The target is a DUF600 family protein from Bacillales.

Target sequence: MFEKELNEIYVEIAQQANDMMPNDWNSFYLNGEVKDGEGGVFFFFNTKDNLDEFIYSHDIPEIYNVDEKKYNQENHKLFELIIKLQQKFIENGQEAWESLVMIVNEDRKLKIHFDYTKWSESKFGPSQRINFFEYKYLSREPRNEKEKEIFINMENYAGAKSE

Starting nanobody, numbered sequentially along the chain: QVQLQESGGGLVQAGGSLRLSCTTSGFTSSKSTLSWFRQAPGEEREFVGAIHLLVSVTDYADSVKGRFTISRDNAKNTFYLQMNSLKTEDTAVYYCAKFNTIYPVDDADDADYWGQGTQVTVSS

Co-folded model of the target and the binder:
Amino acid sequence: MFEKELNEIYVEIAQQANDMMPNDWNSFYLNGEVKDGEGGVFFFFNTKDNLDEFIYSHDIPEIYNVDEKKYNQENHKLFELIIKLQQKFIENGQEAWESLVMIVNEDRKLKIHFDYTKWSESKFGPSQRINFFEYKYLSREPRNEKEKEIFINMENYAGAKSE
Amino acid sequence: QVQLQESGGGLVQAGGSLRLSCTTSGFTSSKSTLSWFRQAPGEEREFVGAIHLLVSVTDYADSVKGRFTISRDNAKNTFYLQMNSLKTEDTAVYYCAKFNTIYPVDDADDADYWGQGTQVTVSS
């Protein structure tokens, strides 16, 4: 019952992301953050015509000439689904994660990770968390020694806060 | 046009395995669920399992859980029902069906499209 309800929400999230991307998307990597009903969602995706380049979701209005207000509404719908998912865990008596990663590959296989790290209480801001996501999931290399140190500190923070 | 074509049915001994295929065409993965149903003589069509096309999340009837596995091959536009540890009670005509929804649907009356069916006979 709980697993079945989660699977329904996973499909809702993927459908919403699909509706925000061009028809020829290949894979996407989604990050959602929720703390006390606040947070956000972004994702990166590639297309079948260019497998080597990942597009940041918030660049969709510029790249695909989508109205920015329309994009923000669709992104909010996506975020509402992340909230719905967290609420399902809480309703089932589970500890509330603060972030998740959802990956849907070219074969439409789903991989999902829940992260209990208290990023909302950390010194690491939203831009740093996005860069860290790229580093961890999209093979992005640190740009310089300062960024490398930041990523090491973020790994240590996640390790110190993990159960 | 939406088309569904089952294949792979046949005669198999109890305890054996069989793999059914459903070749699909005429639709996209968006807002779509594919399901397997089966029907024994004199009975209504019974839900076997489903797979969502946009993300390959599966669901199974309790009677087949752990024995049957649904999978897909996007390159071939085909989804499969792998049936293991077959029982005589699994004897039926097996149908693939398409639902125009993202939600799991286990009611045959809600299916939008049906295949022609393929016979599976499990002998003792």

All structures and binding outcomes here are computational predictions, and none is measured.

Is there any binding benefit from S56K+Y103F? None; the pair is a predicted liability. In the starting binder, CDR2 Ser56 hydrogen-bonds to the backbone of target Arg108, and CDR3 Tyr103 rests against target Glu12. The candidate cannot be placed reliably on the target, so its contacts are unknown, and neither substitution can be blamed alone. The starting design remains the parent sequence.

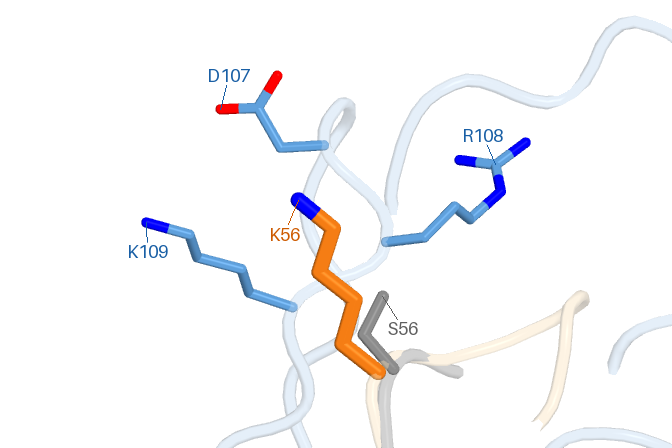
S56K is shown with target Asp107, Arg108 and Lys109, with the old side chain gray, the new one orange and target residues blue. Dashes in these pictures mark polar contacts in a single prediction; some don't hold up in repeat predictions, and the text doesn't count them.

True or false: compared with the parent sequence, S56E changes predicted binding very little. True. Binder Glu56 keeps the backbone-to-backbone hydrogen bond with target Arg108 and trades serine's side-chain bond for packing and a salt bridge with target Lys109. Hydrogen bonds to target Asn7 and Glu12 appear elsewhere, but binder Lys31 loses its salt bridge to target Asp19. Gains and losses may cancel, and the substitution is not kept.

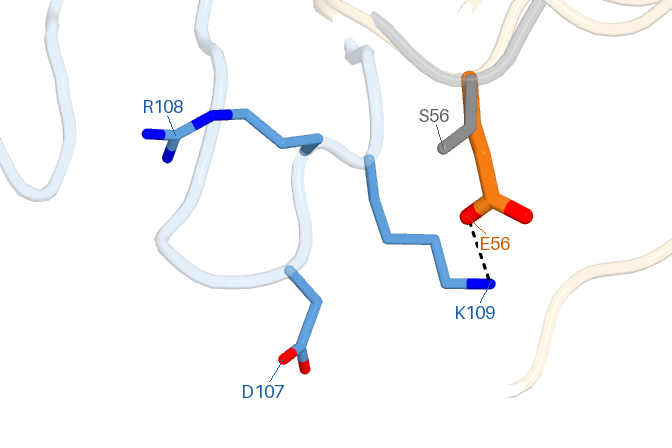
S56E is shown with target Asp107, Arg108 and Lys109.

After V57I, how well is this binder expected to bind? Far better than before. In CDR2, Val57 touches Asn7 and Val11 on a target helix. Isoleucine, one carbon larger, keeps both contacts and also reaches target Tyr10 and Leu110. It probably fills a largely hydrophobic patch that valine leaves partly uncovered. V57I joins the parent sequence.

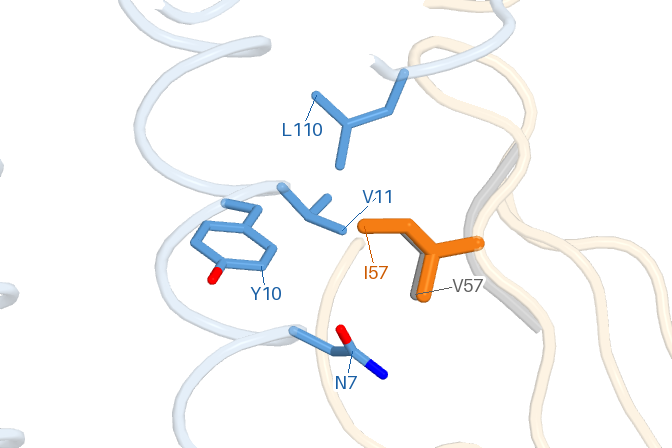
V57I is shown with target Asn7, Tyr10, Val11 and Leu110.

Is the V55P+D59M version a better binder than the parent sequence? No, it is predicted to be a much poorer one. In the parent's CDR2, Val55 lies against target Val11, Ala14 and Leu110, while Asp59 pairs with target Lys4. The candidate has no dependable modelled placement. Proline may distort the loop, and methionine cannot form a salt bridge, but their effects cannot be separated. Both are dropped.

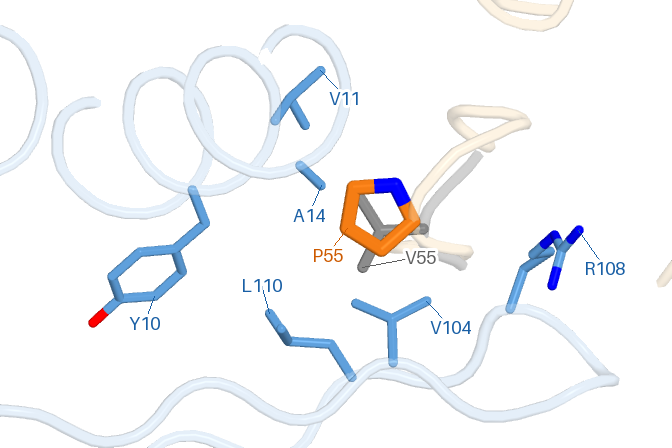
V55P is shown with target Tyr10, Val11, Ala14, Val104, Arg108 and Leu110.

Is binding preserved, improved or reduced following S30T? Greatly reduced, according to the prediction. Ser30 in CDR1 hydrogen-bonds to target Gln15, whereas threonine only grazes target Gln15 and Asn18. Neighboring binder Lys31 also loses its backbone hydrogen bond to Gln15, although binder Leu54 gains contact with target Ala14. Threonine still has a hydroxyl, so its extra methyl may stop the loop from settling against the helix. Serine stays.

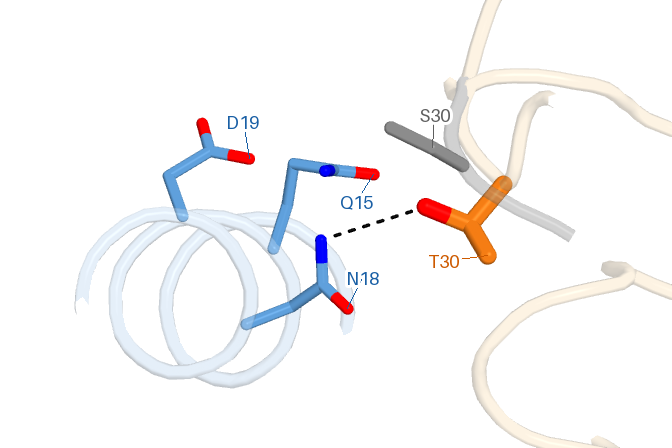
S30T is shown with target Gln15, Asn18 and Asp19.

Would you call L54I a gain or a loss for binding? A predicted gain. In the parent's CDR2, Leu54 contacts target Gln15 and Asn18. Isoleucine contacts target Ala14, Asn18 and Trp25, and binder Ser30 gains a hydrogen bond to Asn18. Branching closer to the backbone seems to direct the same nonpolar bulk toward more hydrophobic partners. L54I is carried forward with V57I.

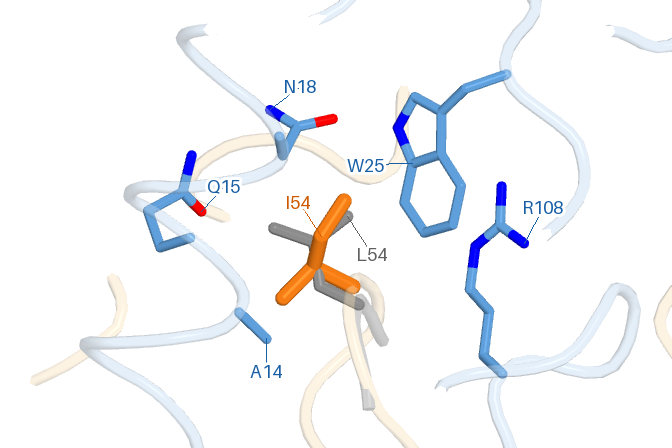
L54I is shown with target Ala14, Gln15, Asn18, Trp25 and Arg108.

Does I57L bring any binding benefit? No benefit and no harm are predicted. Binder Leu57 keeps isoleucine's contacts with target Asn7, Tyr10 and Leu110 but loses Val11. Both larger residues reach Tyr10 and Leu110, which valine did not, suggesting that reach matters more here than branching. The parent sequence retains Ile57.

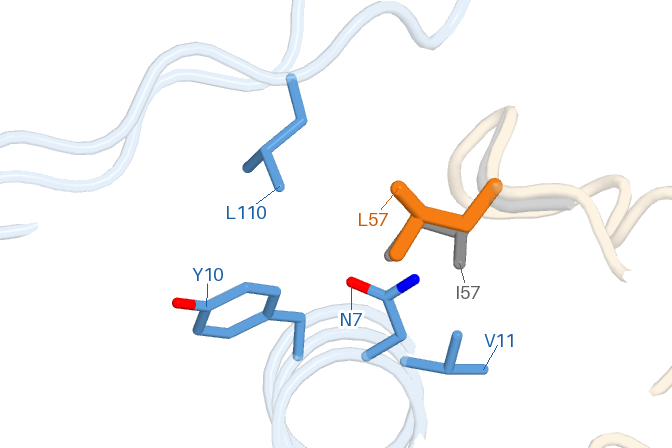
I57L is shown with target Asn7, Tyr10, Val11 and Leu110.

True or false: I102P makes little difference to binding. False; predicted binding deteriorates sharply. Ile102 in CDR3 lies across target Val11, Glu12 and Gln15, while proline only brushes Val11 and Gln15. Binder Tyr103 gains contact with target Glu12, evidently without making up the difference. Proline's compact ring probably covers too little of the helix and may also constrain the loop. Isoleucine stays.

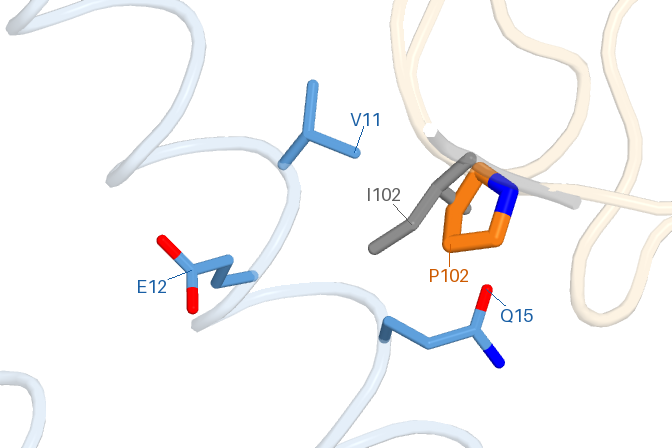
I102P is shown with target Val11, Glu12 and Gln15.

After D59E, how well is the nanobody expected to bind? Probably about as well as before. Binder Asp59 sits against target Lys4 and forms a salt bridge with it. The longer glutamate keeps the negative charge but makes only marginal contact with Lys4. The unchanged outcome suggests that this salt bridge is not essential. The parent sequence keeps Asp59.

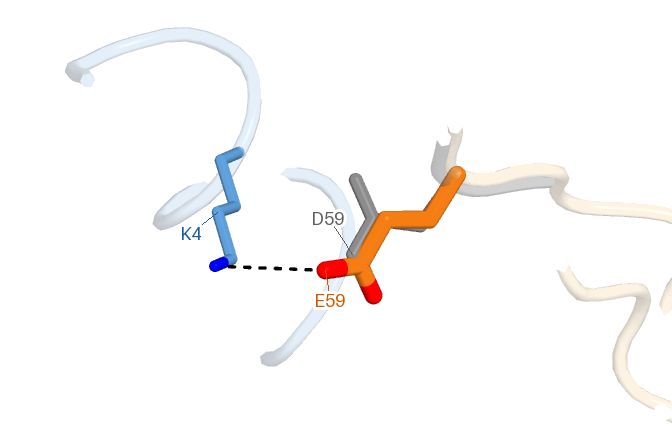
D59E is shown with target Lys4.

Does H52Y+I54L make a better binder than the parent sequence? No, a far poorer one in the prediction. In CDR2, Tyr52 touches target Val11 just as histidine does. Returning binder position 54 to leucine exchanges target Ala14 and Trp25 for Gln15, and binder Ser30 loses its bond to target Asn18. Undoing the earlier gain probably explains part of the loss, but tyrosine is not tested alone. Neither substitution is kept.

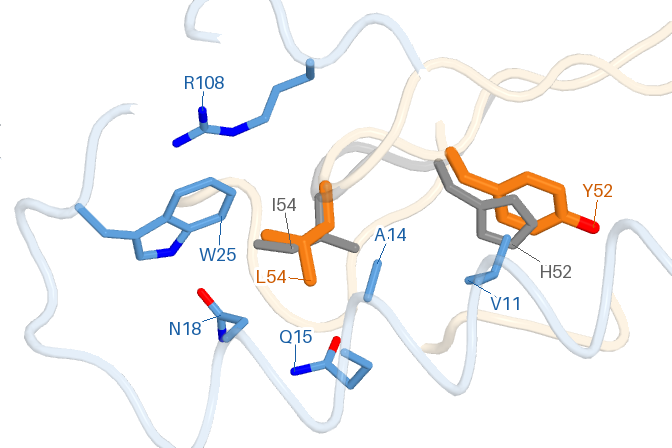
H52Y+I54L is shown with target Val11, Ala14, Gln15, Asn18, Trp25 and Arg108.

Following D59W, is predicted binding preserved, improved or reduced? Reduced. Binder Trp59 gives up aspartate's contact and salt bridge with target Lys4 and leans on target Val11, while binder Tyr103 gains a hydrogen bond to target Glu12. Glutamate loses the same bridge without a penalty, so tryptophan's bulk or the missing negative charge is the likelier cause. The candidate is set aside.

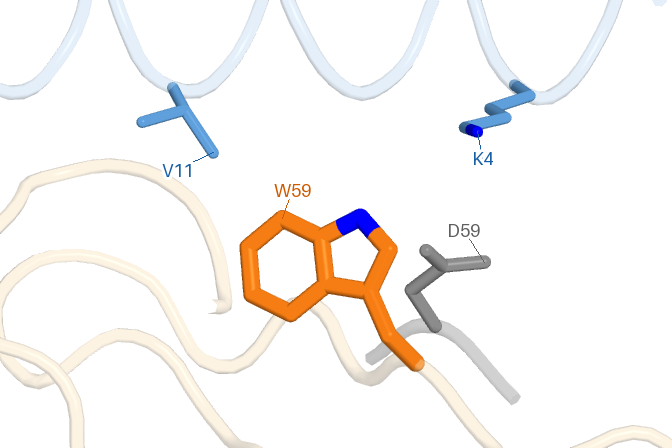
D59W is shown with target Lys4 and Val11.

In your view, is L53T a gain or a loss for binding? A loss, as modelled. This CDR2 position only skims target Arg108 with either side chain. Elsewhere, binder Ser56 gains a hydrogen bond to the backbone of target Asp107, and binder Ser30 loses its bond to target Asn18. The position's own contacts do not explain the result, which may reflect a shift in the loops. Leu53 stays.

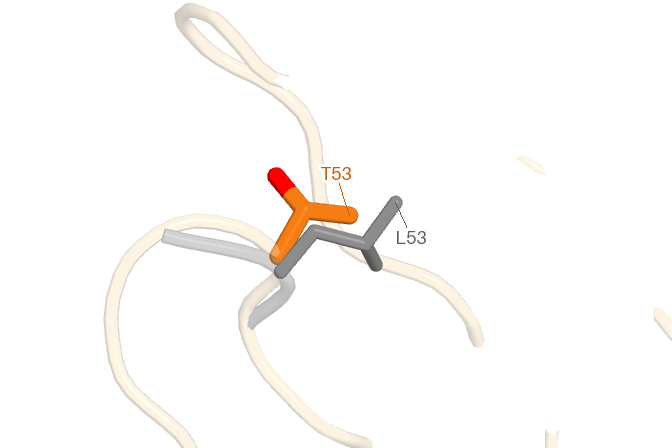
L53T is shown with no target residue close enough to be drawn.

Is there any binding benefit from K31R? Yes, a predicted benefit. Both versions of this CDR1 residue rest against target Gln15, hydrogen-bond to it through the backbone and form a salt bridge with target Asp19. The unchanged contacts do not explain the gain, though arginine's broad guanidinium group may pair better with the carboxylate. K31R joins V57I and L54I in the parent sequence.

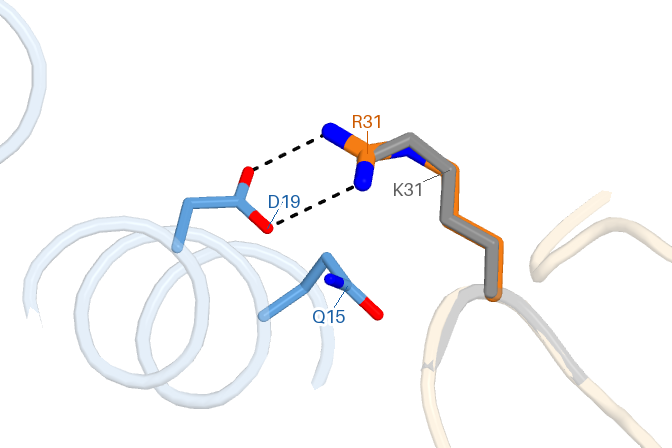
K31R is shown with target Gln15 and Asp19.

True or false: with Arg31 now in the binder, I102P changes binding very little. False; computed binding again falls steeply. Isoleucine's packing against target Val11 and Glu12 shrinks to a faint touch on Val11. Binder Ile54 also slips from target Trp25 and picks up Gln15, and new contacts form with target Asp107 and Arg108. Losses in both backgrounds suggest that proline suits this position poorly, and it is dropped.

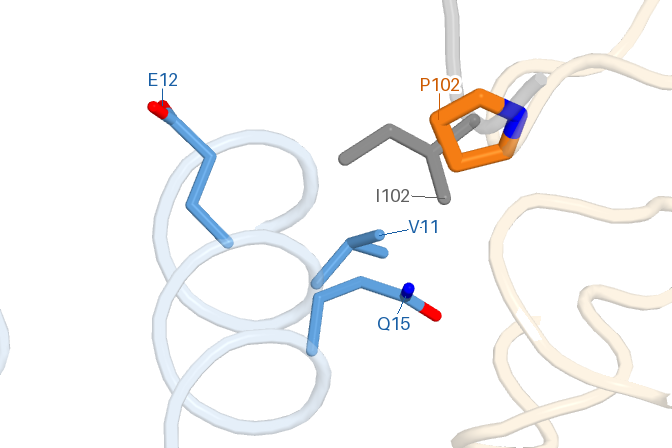
I102P is shown with target Val11, Glu12 and Gln15.

After S56G, how well is this binder predicted to bind? Far less well than before. Binder Ser56 holds the backbone of target Arg108 through both its own backbone and its hydroxyl, whereas glycine hardly meets that residue. Glutamate also lacks the hydroxyl, yet keeps the backbone bond and is tolerated. Glycine's flexibility therefore probably does the damage by loosening the backbone pairing. Ser56 is retained.

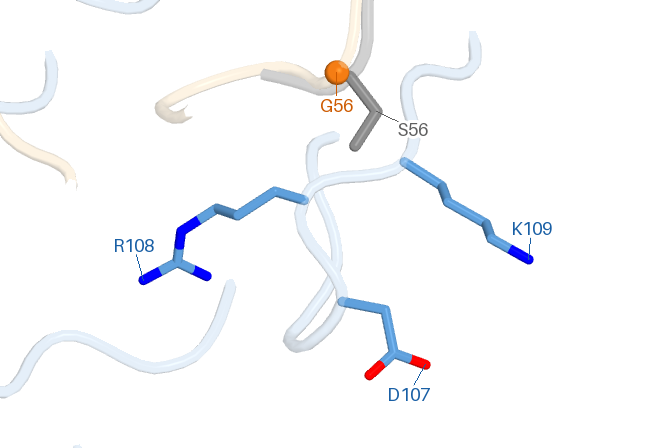
S56G is shown with target Asp107, Arg108 and Lys109.

Is the R31M version a better binder than the parent sequence? No, it is predicted to be much poorer. Methionine is long but uncharged, and it keeps none of arginine's steady contacts with target Gln15 and Asp19. Binder Ser30 also loses its bond to Gln15, and binder Ile54 trades target Trp25 for Gln15. The positive charge may anchor CDR1 and help position its neighbors. Arg31 stays.

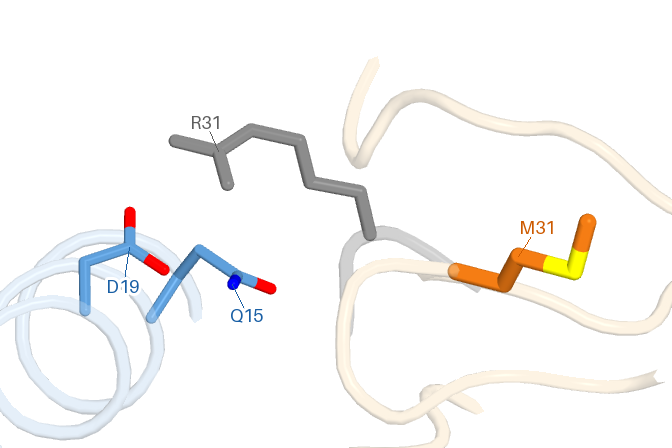
R31M is shown with target Gln15 and Asp19.

Is binding preserved, improved or reduced following S29D+Y103F? Improved, in the prediction. Neither Ser29 in CDR1 nor Tyr103 in CDR3 has a lasting target contact in the parent sequence. Asp29 now forms a salt bridge with target Arg108, and Phe103, lacking tyrosine's hydroxyl, settles against target Glu8 and Val11. Either or both could account for the gain, since neither is tested alone. Both are kept.

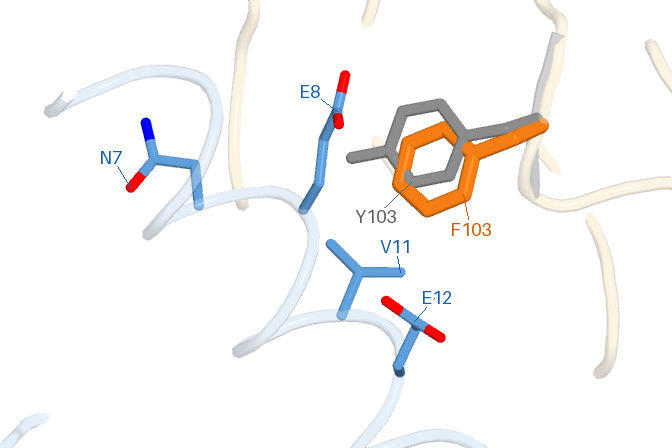
Y103F is shown with target Asn7, Glu8, Val11 and Glu12.

The best design overall carries S29D+K31R+L54I+V57I+Y103F and is predicted to bind far better than the starting nanobody, with a confidently modelled interface.

Final sequence: QVQLQESGGGLVQAGGSLRLSCTTSGFTDSRSTLSWFRQAPGEEREFVGAIHLIVSITDYADSVKGRFTISRDNAKNTFYLQMNSLKTEDTAVYYCAKFNTIFPVDDADDADYWGQGTQVTVSS

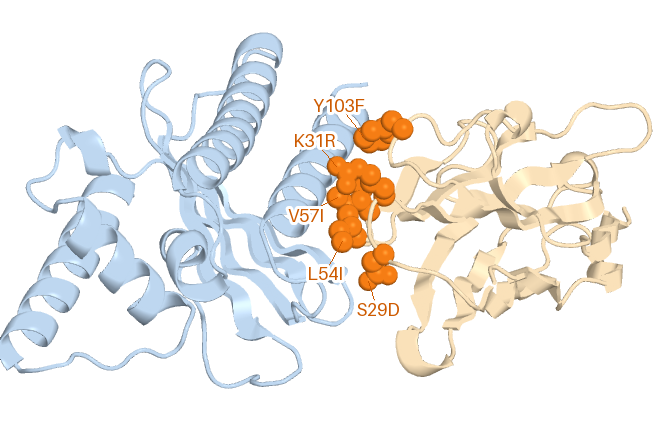
The final complex is shown with the target pale blue, the binder pale orange and the side chains that differ from the start as orange spheres.

What does this target want from a binder? The predictions favor well-fitted aliphatic side chains in CDR2: isoleucine or leucine at 57 to reach target Tyr10 and Leu110, and isoleucine at 54 against target Ala14 and Trp25. Binder His52, Val55, Ile102 and Phe103 complete the packing around target Val11.

Around that core, they favor a small serine at binder position 30 for target Gln15 and Asn18, a positive charge at 31, preferably arginine, for target Asp19, and a residue at 56 that preserves backbone pairing with target Arg108. Binder Asp29 adds a salt bridge to that arginine, though its benefit is seen only together with Phe103. Either acidic residue serves at binder position 59.

In the binder, the predictions argue against proline at 102, glycine at 56, methionine at 31, tryptophan at 59 and threonine at 30 or 53.